# A nanobody against a bacterial helix-hairpin-helix protein

Target, a bacterial helix-hairpin-helix protein or one domain of it: MTESNAAQTGEGFPKTGAPALRALLGAGYTELSQLTSVSEKELAKLHGMGPKALRILREALAERGLTFAEK

Starting nanobody (VHH, 124 residues): QVQLVESGGGLVQAGGSLKVSCAASGRTPNIDIRAWFRQAPGKEREFVSGITWDGEEFYADSVKGRFTISRDNTKNTVSLQMDSLKPEDTAVYYCAAALDEDSPFTETKLRMYWGQGTQVTVSS

A model of the two together, with the target as the first chain:
């Protein structure tokens, strides 16, 4: 199988701890790039999504030239 | 590398039950979460259920009370018992696992691995 399947799944999340990963998966997010379509404020509402996890996600997005959505 | 193989799909009448299973093989030293997603024709893939490495179960609202996820660590298998099935549950069910990347030269990240899916069809 070619690497196209891995590219289709995209890059996974940085290690945020189990509660935040549970929150992300439970909301249907499976790849880091999907977070550009949701605001940090909305993610913060998810149970298990604390300030440390949000900082880790924000930094991971920034490393790739990406950001959370504004609203 | 990790390989995930789903089994147990099939055709069932509304109100019936079915159990799907997902065996993981290969190098699986750091599986943080095992999960089930599903995709119906013409719809986006959606979350169904997951279980953390320490055994905490979580479910989409649409399946709470009807589906039960379980894990057998000796067989490295995760299962989803689906009761009170509805036609809306018809979909391809995908098993997923989140694991650490296996590279000494990159920062550790979780990588999602996916099975090929198993069809569940619930007739009215």
């Amino acid at each position: 199988m070619t690497e196209s399947n891995a590219a289709q799944t995209g890059e996974g999340f940085p290690k945020t701890g189990a509660p935040a990963l549970r929150a992300l998966l439970g909301a249907g997010y499976t790849e880091l790039s999907q977070l550009t379509s949701v605001s940090e404020k909305e993610l913060a509402k998810l149970h298990g999504m604390g300030p440390k996890a949000l900082r880790i996600l924000r930094e991971a997005l920034a490393e790739r030239g990406l950001t959370f959505a504004e609203k | 590398q990790v390989q995930l193989v789903e089994s147990g799909g099939g055709l069932v009448q509304a109100g019936g039950s079915l159990k799907v299973s997902c065996a993981a093989s290969g190098r699986t030293p750091n599986i943080d979460i095992r999960a089930w997603f599903r995709q119906a024709p013409g719809k986006e893939r959606e979350f169904v259920s997951g279980i953390t490495w320490d055994g905490e179960e979580f479910y989409a609202d649409s399946v709470k009370g009807r589906f039960t996820i379980s894990r057998d660590n000796t067989k490295n298998t995760v299962s989803l018992q689906m009761d009170s099935l509805k036609p809306e549950d018809t979909a391809v069910y995908y098993c997923a696992a989140a694991l650490d990347e296996d590279s000494p030269f990159t920062e550790t990240k979780l990588r999602m691995y996916w099975g090929q899916g198993t069809q569940v069809t619930v007739s009215s």

Residues are numbered sequentially along each chain, not by an antibody scheme. All structures and binding outcomes here are computed, and none is measured.

## The site

The site combines a target loop carrying F13 and K15 with a helix carrying L21, R22, L25 and G26, followed by T30 in another loop. In the starting design, the binder meets the helix with I33 of CDR1, framework F47, and E56 and F58 of CDR2. Binder framework residues F37, R45 and W114 gather around target T30. In CDR3, binder L110 makes a backbone hydrogen bond with target F13, while binder D100 and K109 form salt bridges with target K15 and E11, respectively.

Each candidate is built on, and compared with, the best design so far, called the baseline. Substitutions are always in the binder.

## The F13 loop and the R22 helix

In silico, the L110Y candidate's affinity improves over the starting design. Binder L110 lies against target K15 and L21. Tyrosine keeps these contacts and the backbone bond to target F13, adds packing with target F13 and P14, and hydrogen-bonds to the backbone of target G17. Elsewhere, binder F58 gains contact with target G26. A ring with a polar tip plausibly suits a spot that offers both nonpolar surface and exposed backbone, though the contacts alone do not establish the cause. L110Y enters the baseline.

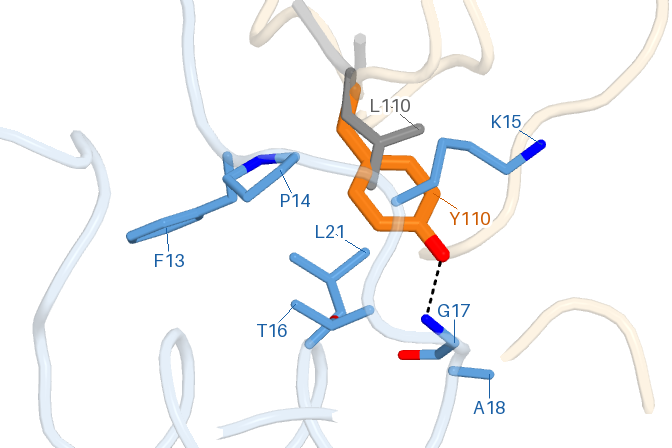
L110Y beside target F13, P14, K15, T16, G17, A18 and L21, with the old side chain in gray, the new one in orange and target residues in blue. Here and below, any dashes link polar atoms that lie close in one sampled model; the text counts only contacts that most of the models share.

Here is the call for F58P with R111K: predicted binding is sharply down. In the baseline, binder F58 rests on target R22 and G26, while binder R111, in CDR3, has no consistent partner. The candidate cannot be placed reliably on the target, so its contacts are unknown. Proline removes the aromatic ring and may distort the CDR2 backbone, but its effect cannot be separated from that of R111K. Neither is kept.

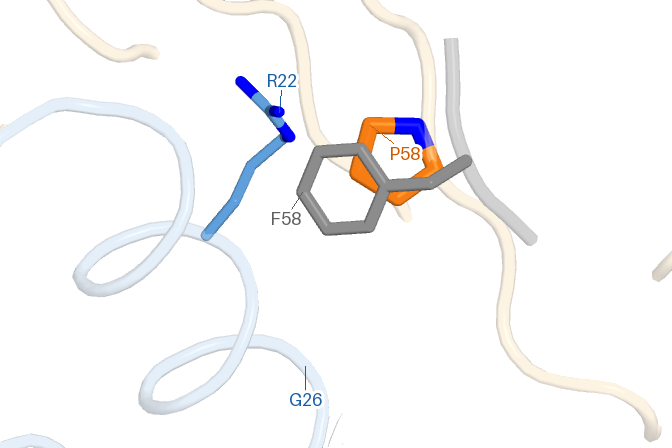
F58P with target R22 and G26.

Benchmarked against the baseline, the candidate with I33V and T108L ranks lower for predicted binding. Binder I33 spans target L21, R22 and L25, and the shorter valine no longer reaches R22. In CDR3, leucine at 108 keeps threonine's backbone bond to target K15 and adds packing against it. Binder W114 also picks up target Q8, while binder Y110 loses target P14. Thinner coverage of the helix is one possible cost, although either substitution could be responsible. Both are dropped.

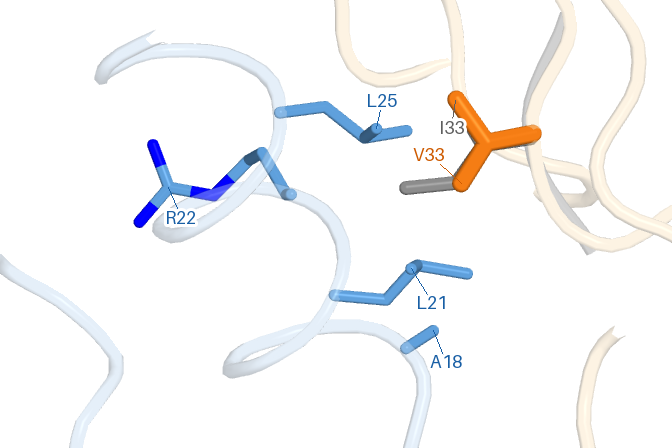
I33V with target A18, L21, R22 and L25.

Y110T appears to have essentially no effect on modelled binding. Threonine retains the backbone bond to target F13 and the packing with target L21, but gives up packing with target F13, P14 and K15 and the bond to target G17. The backbone bond between binder T108 and target K15 also disappears. Tyrosine's extra contacts therefore seem dispensable, and they do not fully explain its predicted advantage over leucine. Y110 stays.

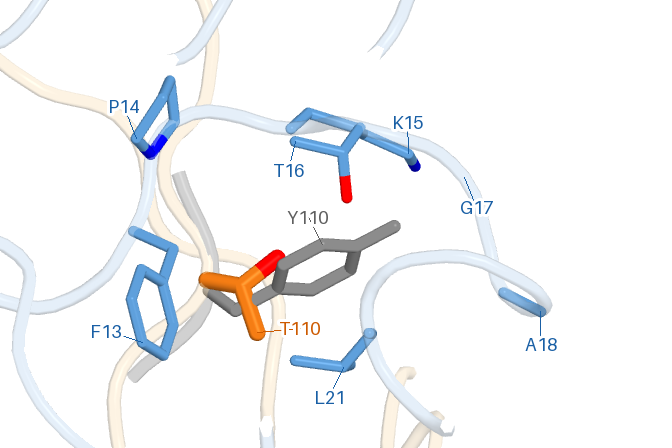
Y110T with target F13, P14, K15, T16, G17, A18 and L21.

Once F58E is introduced, the predicted interaction with the target weakens. Glutamate still lies against target R22, but it loses phenylalanine's contact with target G26 and forms no salt bridge in exchange. Arginine has a flat guanidinium group and a hydrocarbon stem, both good partners for an aromatic ring. This position may depend more on that broad surface than on an opposite charge. The baseline is unchanged.

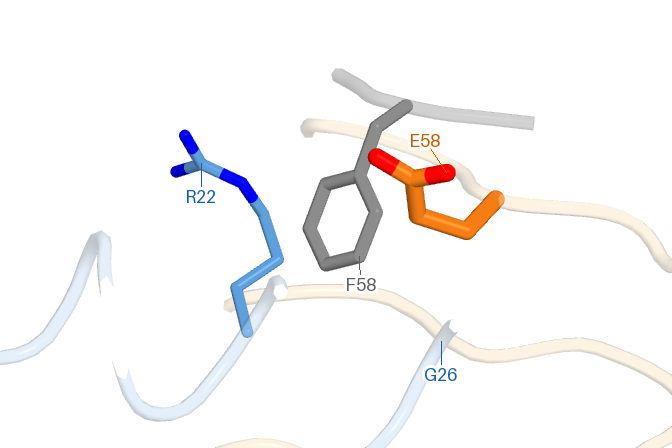
F58E with target R22 and G26.

F58L in the nanobody: likely a poorer binder than the baseline, by prediction. Leucine only grazes target R22 and misses target G26, and a new contact between binder T52 and target R22 does not appear to compensate. Because leucine is also nonpolar, the result suggests that the size or flat shape of phenylalanine matters beyond its hydrophobicity. F58 is retained.

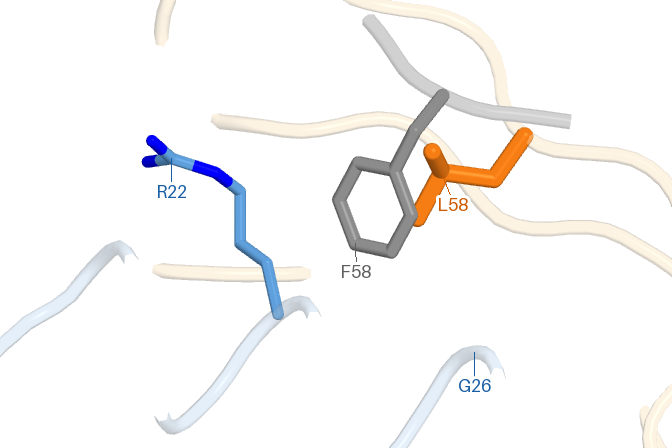
F58L with target R22 and G26.

In silico, the affinity of the candidate with F58H and Y110I declines steeply relative to the baseline. The substitutions alter both the ring facing target R22 and G26 and the ring lying along the target's F13 loop. No dependable complex emerges to show what replaces those contacts. Histidine is smaller and more polar than phenylalanine, and a penalty would fit the other results at 58, but isoleucine may contribute too. Neither is carried forward.

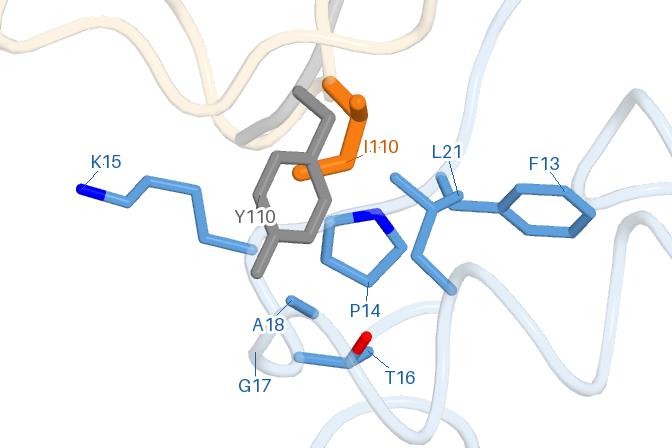
Y110I with target F13, P14, K15, T16, G17, A18 and L21.

## Charged residues around the CDRs

Here is the call for K109I: predicted binding is up. This CDR3 position trades its salt bridge with target E11 for packing against target E11 and F13. Nearby, binder F105 gains contact with target E63 and R64, while binder E107 comes close to the like charge of target E63. An exposed salt bridge often contributes little because water competes for both partners, so nonpolar packing may be the better use of this position. K109I joins the baseline.

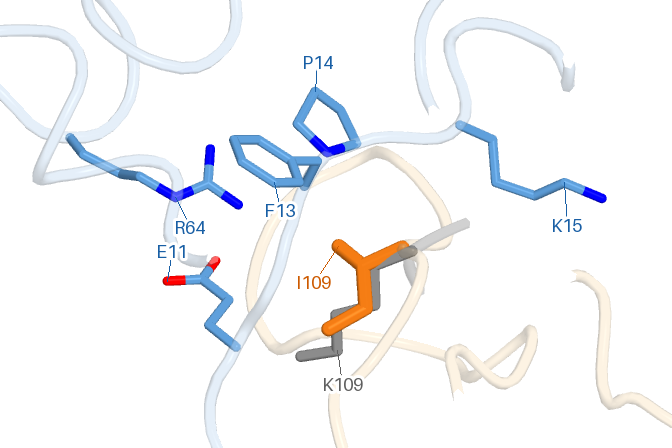
K109I with target E11, F13, P14, K15 and R64.

Benchmarked against that baseline, the R34S candidate ranks higher for predicted binding. Neither arginine nor serine at this CDR1 position touches the target consistently. The visible changes are in CDR3: binder E107 loses both its unfavorable proximity to target E63 and its salt bridge with target R64, and binder T108 loses its backbone bond to target K15. These mixed changes offer no clear explanation, though an indirect effect on loop position is possible. R34S is kept.

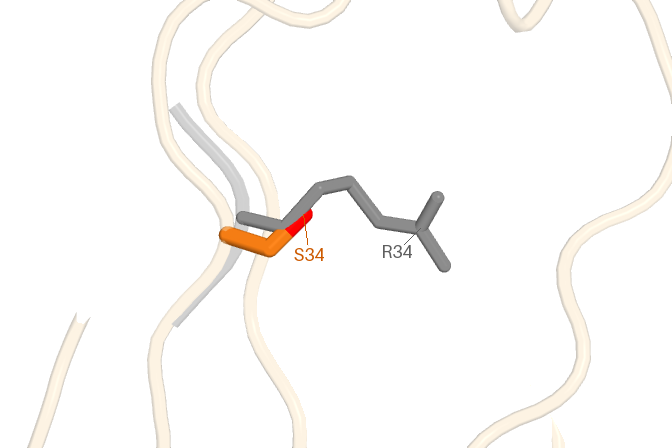
R34S, with no target residue close enough to be drawn.

E56D with F58E appears to impair modelled binding severely. Aspartate at binder position 56 keeps the salt bridge to target R22 but loses glutamate's packing against it. Glutamate at 58 packs against the same arginine, as phenylalanine does, and adds a salt bridge. Binder E107 regains its bridge to target R64 and its proximity to target E63, and binder Y110 adds a backbone bond to target G12. Extra charge pairing seems a poor substitute for the original packing, consistent with F58E alone, though the share due to E56D is unknown. Both are dropped.

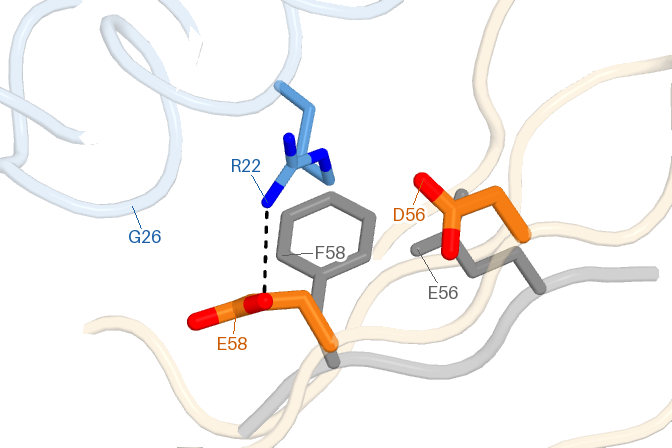
F58E and E56D with target R22 and G26.

## The CDR3 flanks and the interface rim

Once E107R and M112V are introduced, the predicted interaction persists about unaltered. Binder position 107 has no steady partner with either charge. Binder M112 lies against target L25 and makes a backbone bond with target G10, whereas valine contacts target T30 instead. Packing is also lost between binder D100 and target K15, binder F105 and target R64, and binder I109 and target E11. Those contacts may matter little, or the substitutions may offset each other. The baseline stands.

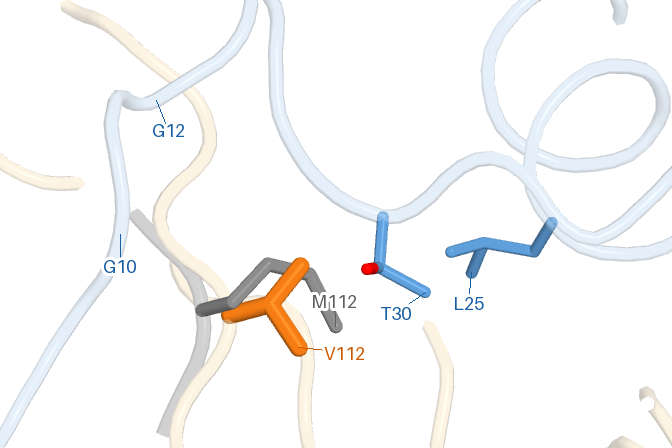
M112V with target G10, G12, L25 and T30.

F105R with M112V in the nanobody: likely a better binder than the baseline, by prediction. Valine again exchanges target G10 and L25 for T30. Binder position 105 stops packing against target R64 and instead places a positive charge near it, which would ordinarily be unfavorable. Binder D100, I109 and Y113 lose packing with target K15, E11 and T9, respectively. The contacts do not explain the gain. The contrast with the previous candidate suggests that the substitution accompanying M112V matters, but neither F105R nor M112V is tested alone. They enter the baseline together.

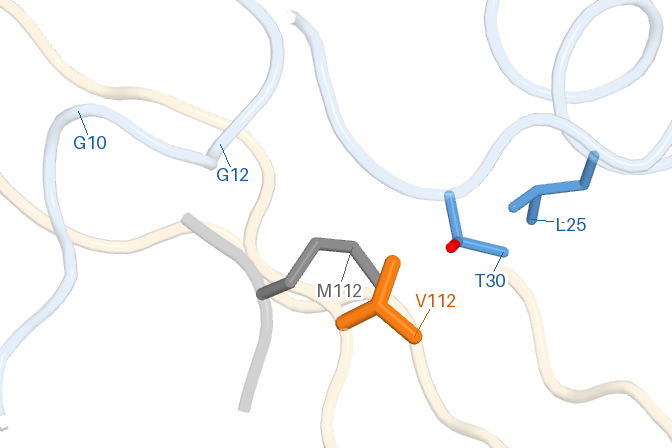
M112V with target G10, G12, L25 and T30.

In silico, the E101I candidate's affinity is on par with the baseline. Neither side chain at this CDR3 position holds a lasting contact with the target, although neighboring binder D100 recovers its packing with target K15. Swapping a charge for a hydrophobic group probably matters little when neither engages the target. E101 stays.

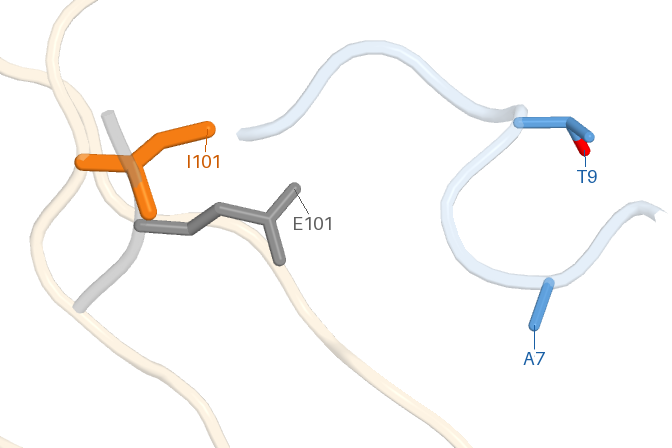
E101I with target A7 and T9.

Here is the call for E107R with T108E: predicted binding is down. Binder position 107 again makes no regular contact before or after. Glutamate at 108 keeps threonine's packing with target K15 and adds a salt bridge to it, but binder I109 loses target F13 and binder Y110 loses target P14. The new ion pair may come at the expense of the fit along the target loop, although T108E is not isolated here. Neither substitution is kept.

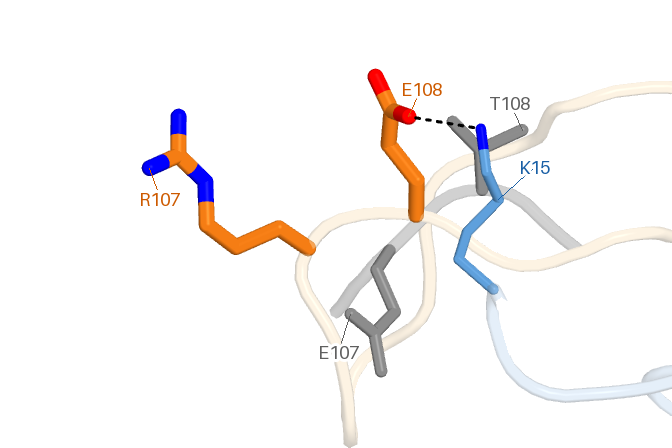
T108E and E107R with target K15.

Benchmarked against the baseline, the candidate with P104T and R111W ranks far lower for predicted binding. Binder P104 has no stable target contact, but in this baseline binder R111 hydrogen-bonds to the backbone of target A7 and lies against target Q8. The candidate's placement is too uncertain to assign new contacts. Removing proline could loosen CDR3, and bulky tryptophan might not fit where arginine does, but both explanations are conjecture. The pair is discarded.

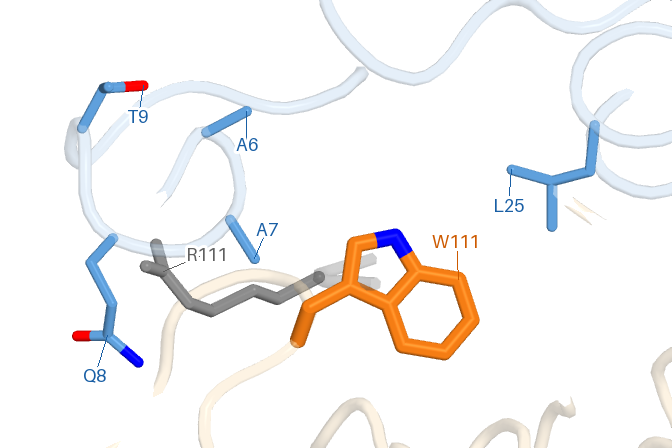
R111W with target A6, A7, Q8, T9 and L25.

W53S appears to have no appreciable effect on computed binding. This CDR2 position makes no persistent target contact as either tryptophan or serine. Tolerance of so large a change in size suggests that it lies outside the working interface, unlike binder F58 in the same CDR. The baseline keeps W53.

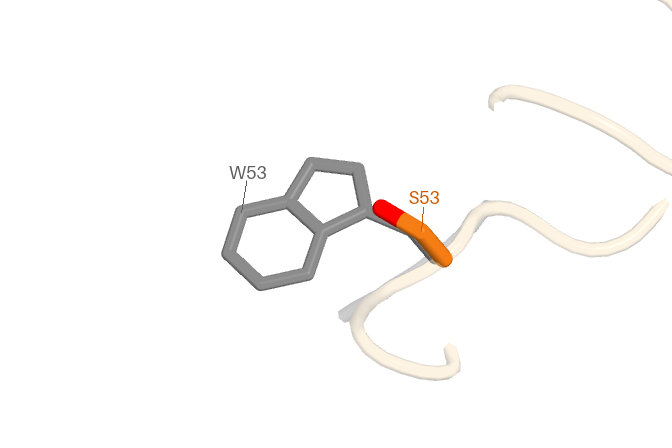
W53S, with no target residue close enough to be drawn.

## The whole interface

The best design overall carries R34S, F105R, K109I, L110Y and M112V. It is predicted to bind far better than the starting nanobody, and its interface is modelled with confidence.

Final sequence: QVQLVESGGGLVQAGGSLKVSCAASGRTPNIDISAWFRQAPGKEREFVSGITWDGEEFYADSVKGRFTISRDNTKNTVSLQMDSLKPEDTAVYYCAAALDEDSPRTETIYRVYWGQGTQVTVSS

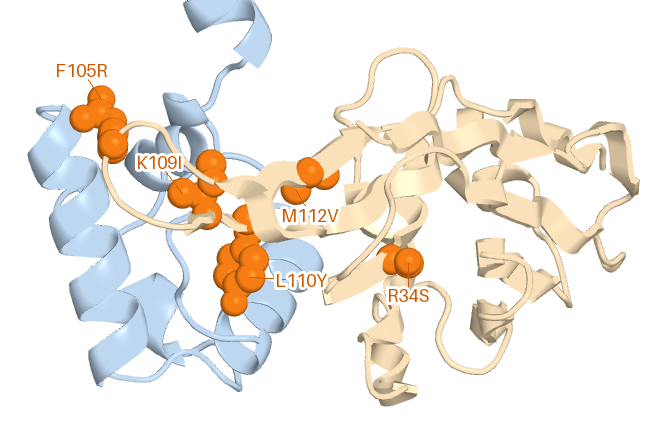
The whole final complex, with the target in pale blue, the binder in pale orange and the side chains that differ from the start as orange spheres.

On the target helix, the predictions favor broad nonpolar coverage supported by a salt bridge. Binder I33 covers target L21, R22 and L25, binder F58 rests against target R22, and binder E56 pairs with that arginine's charge. Phenylalanine at 58 is the clearest preference, since every candidate that replaces it has weaker predicted binding. The framework contributes binder F47 against target L25 and G26, and binder F37 and W114 against target T30, though no alternatives are tested there.

Along the target's F13 loop, the predictions favor hydrophobic isoleucine over lysine at binder position 109. Position 110 supplies a backbone bond to target F13 and packing with target L21, with tyrosine preferred to leucine and threonine doing about as well as tyrosine. Binder D100 and T108 provide charge pairing and packing at target K15, and binder R111 reaches target A7 and Q8. Binder S34, and R105 together with V112, are also favored, for reasons the contacts leave open.

The predictions argue against trading packing for extra salt bridges at target R22 or K15, against combining I33V with T108L, and against combining P104T with R111W. Overall, they favor a binder that keeps phenylalanine against the target helix and holds CDR3 along the F13 loop through backbone pairing and nonpolar contact.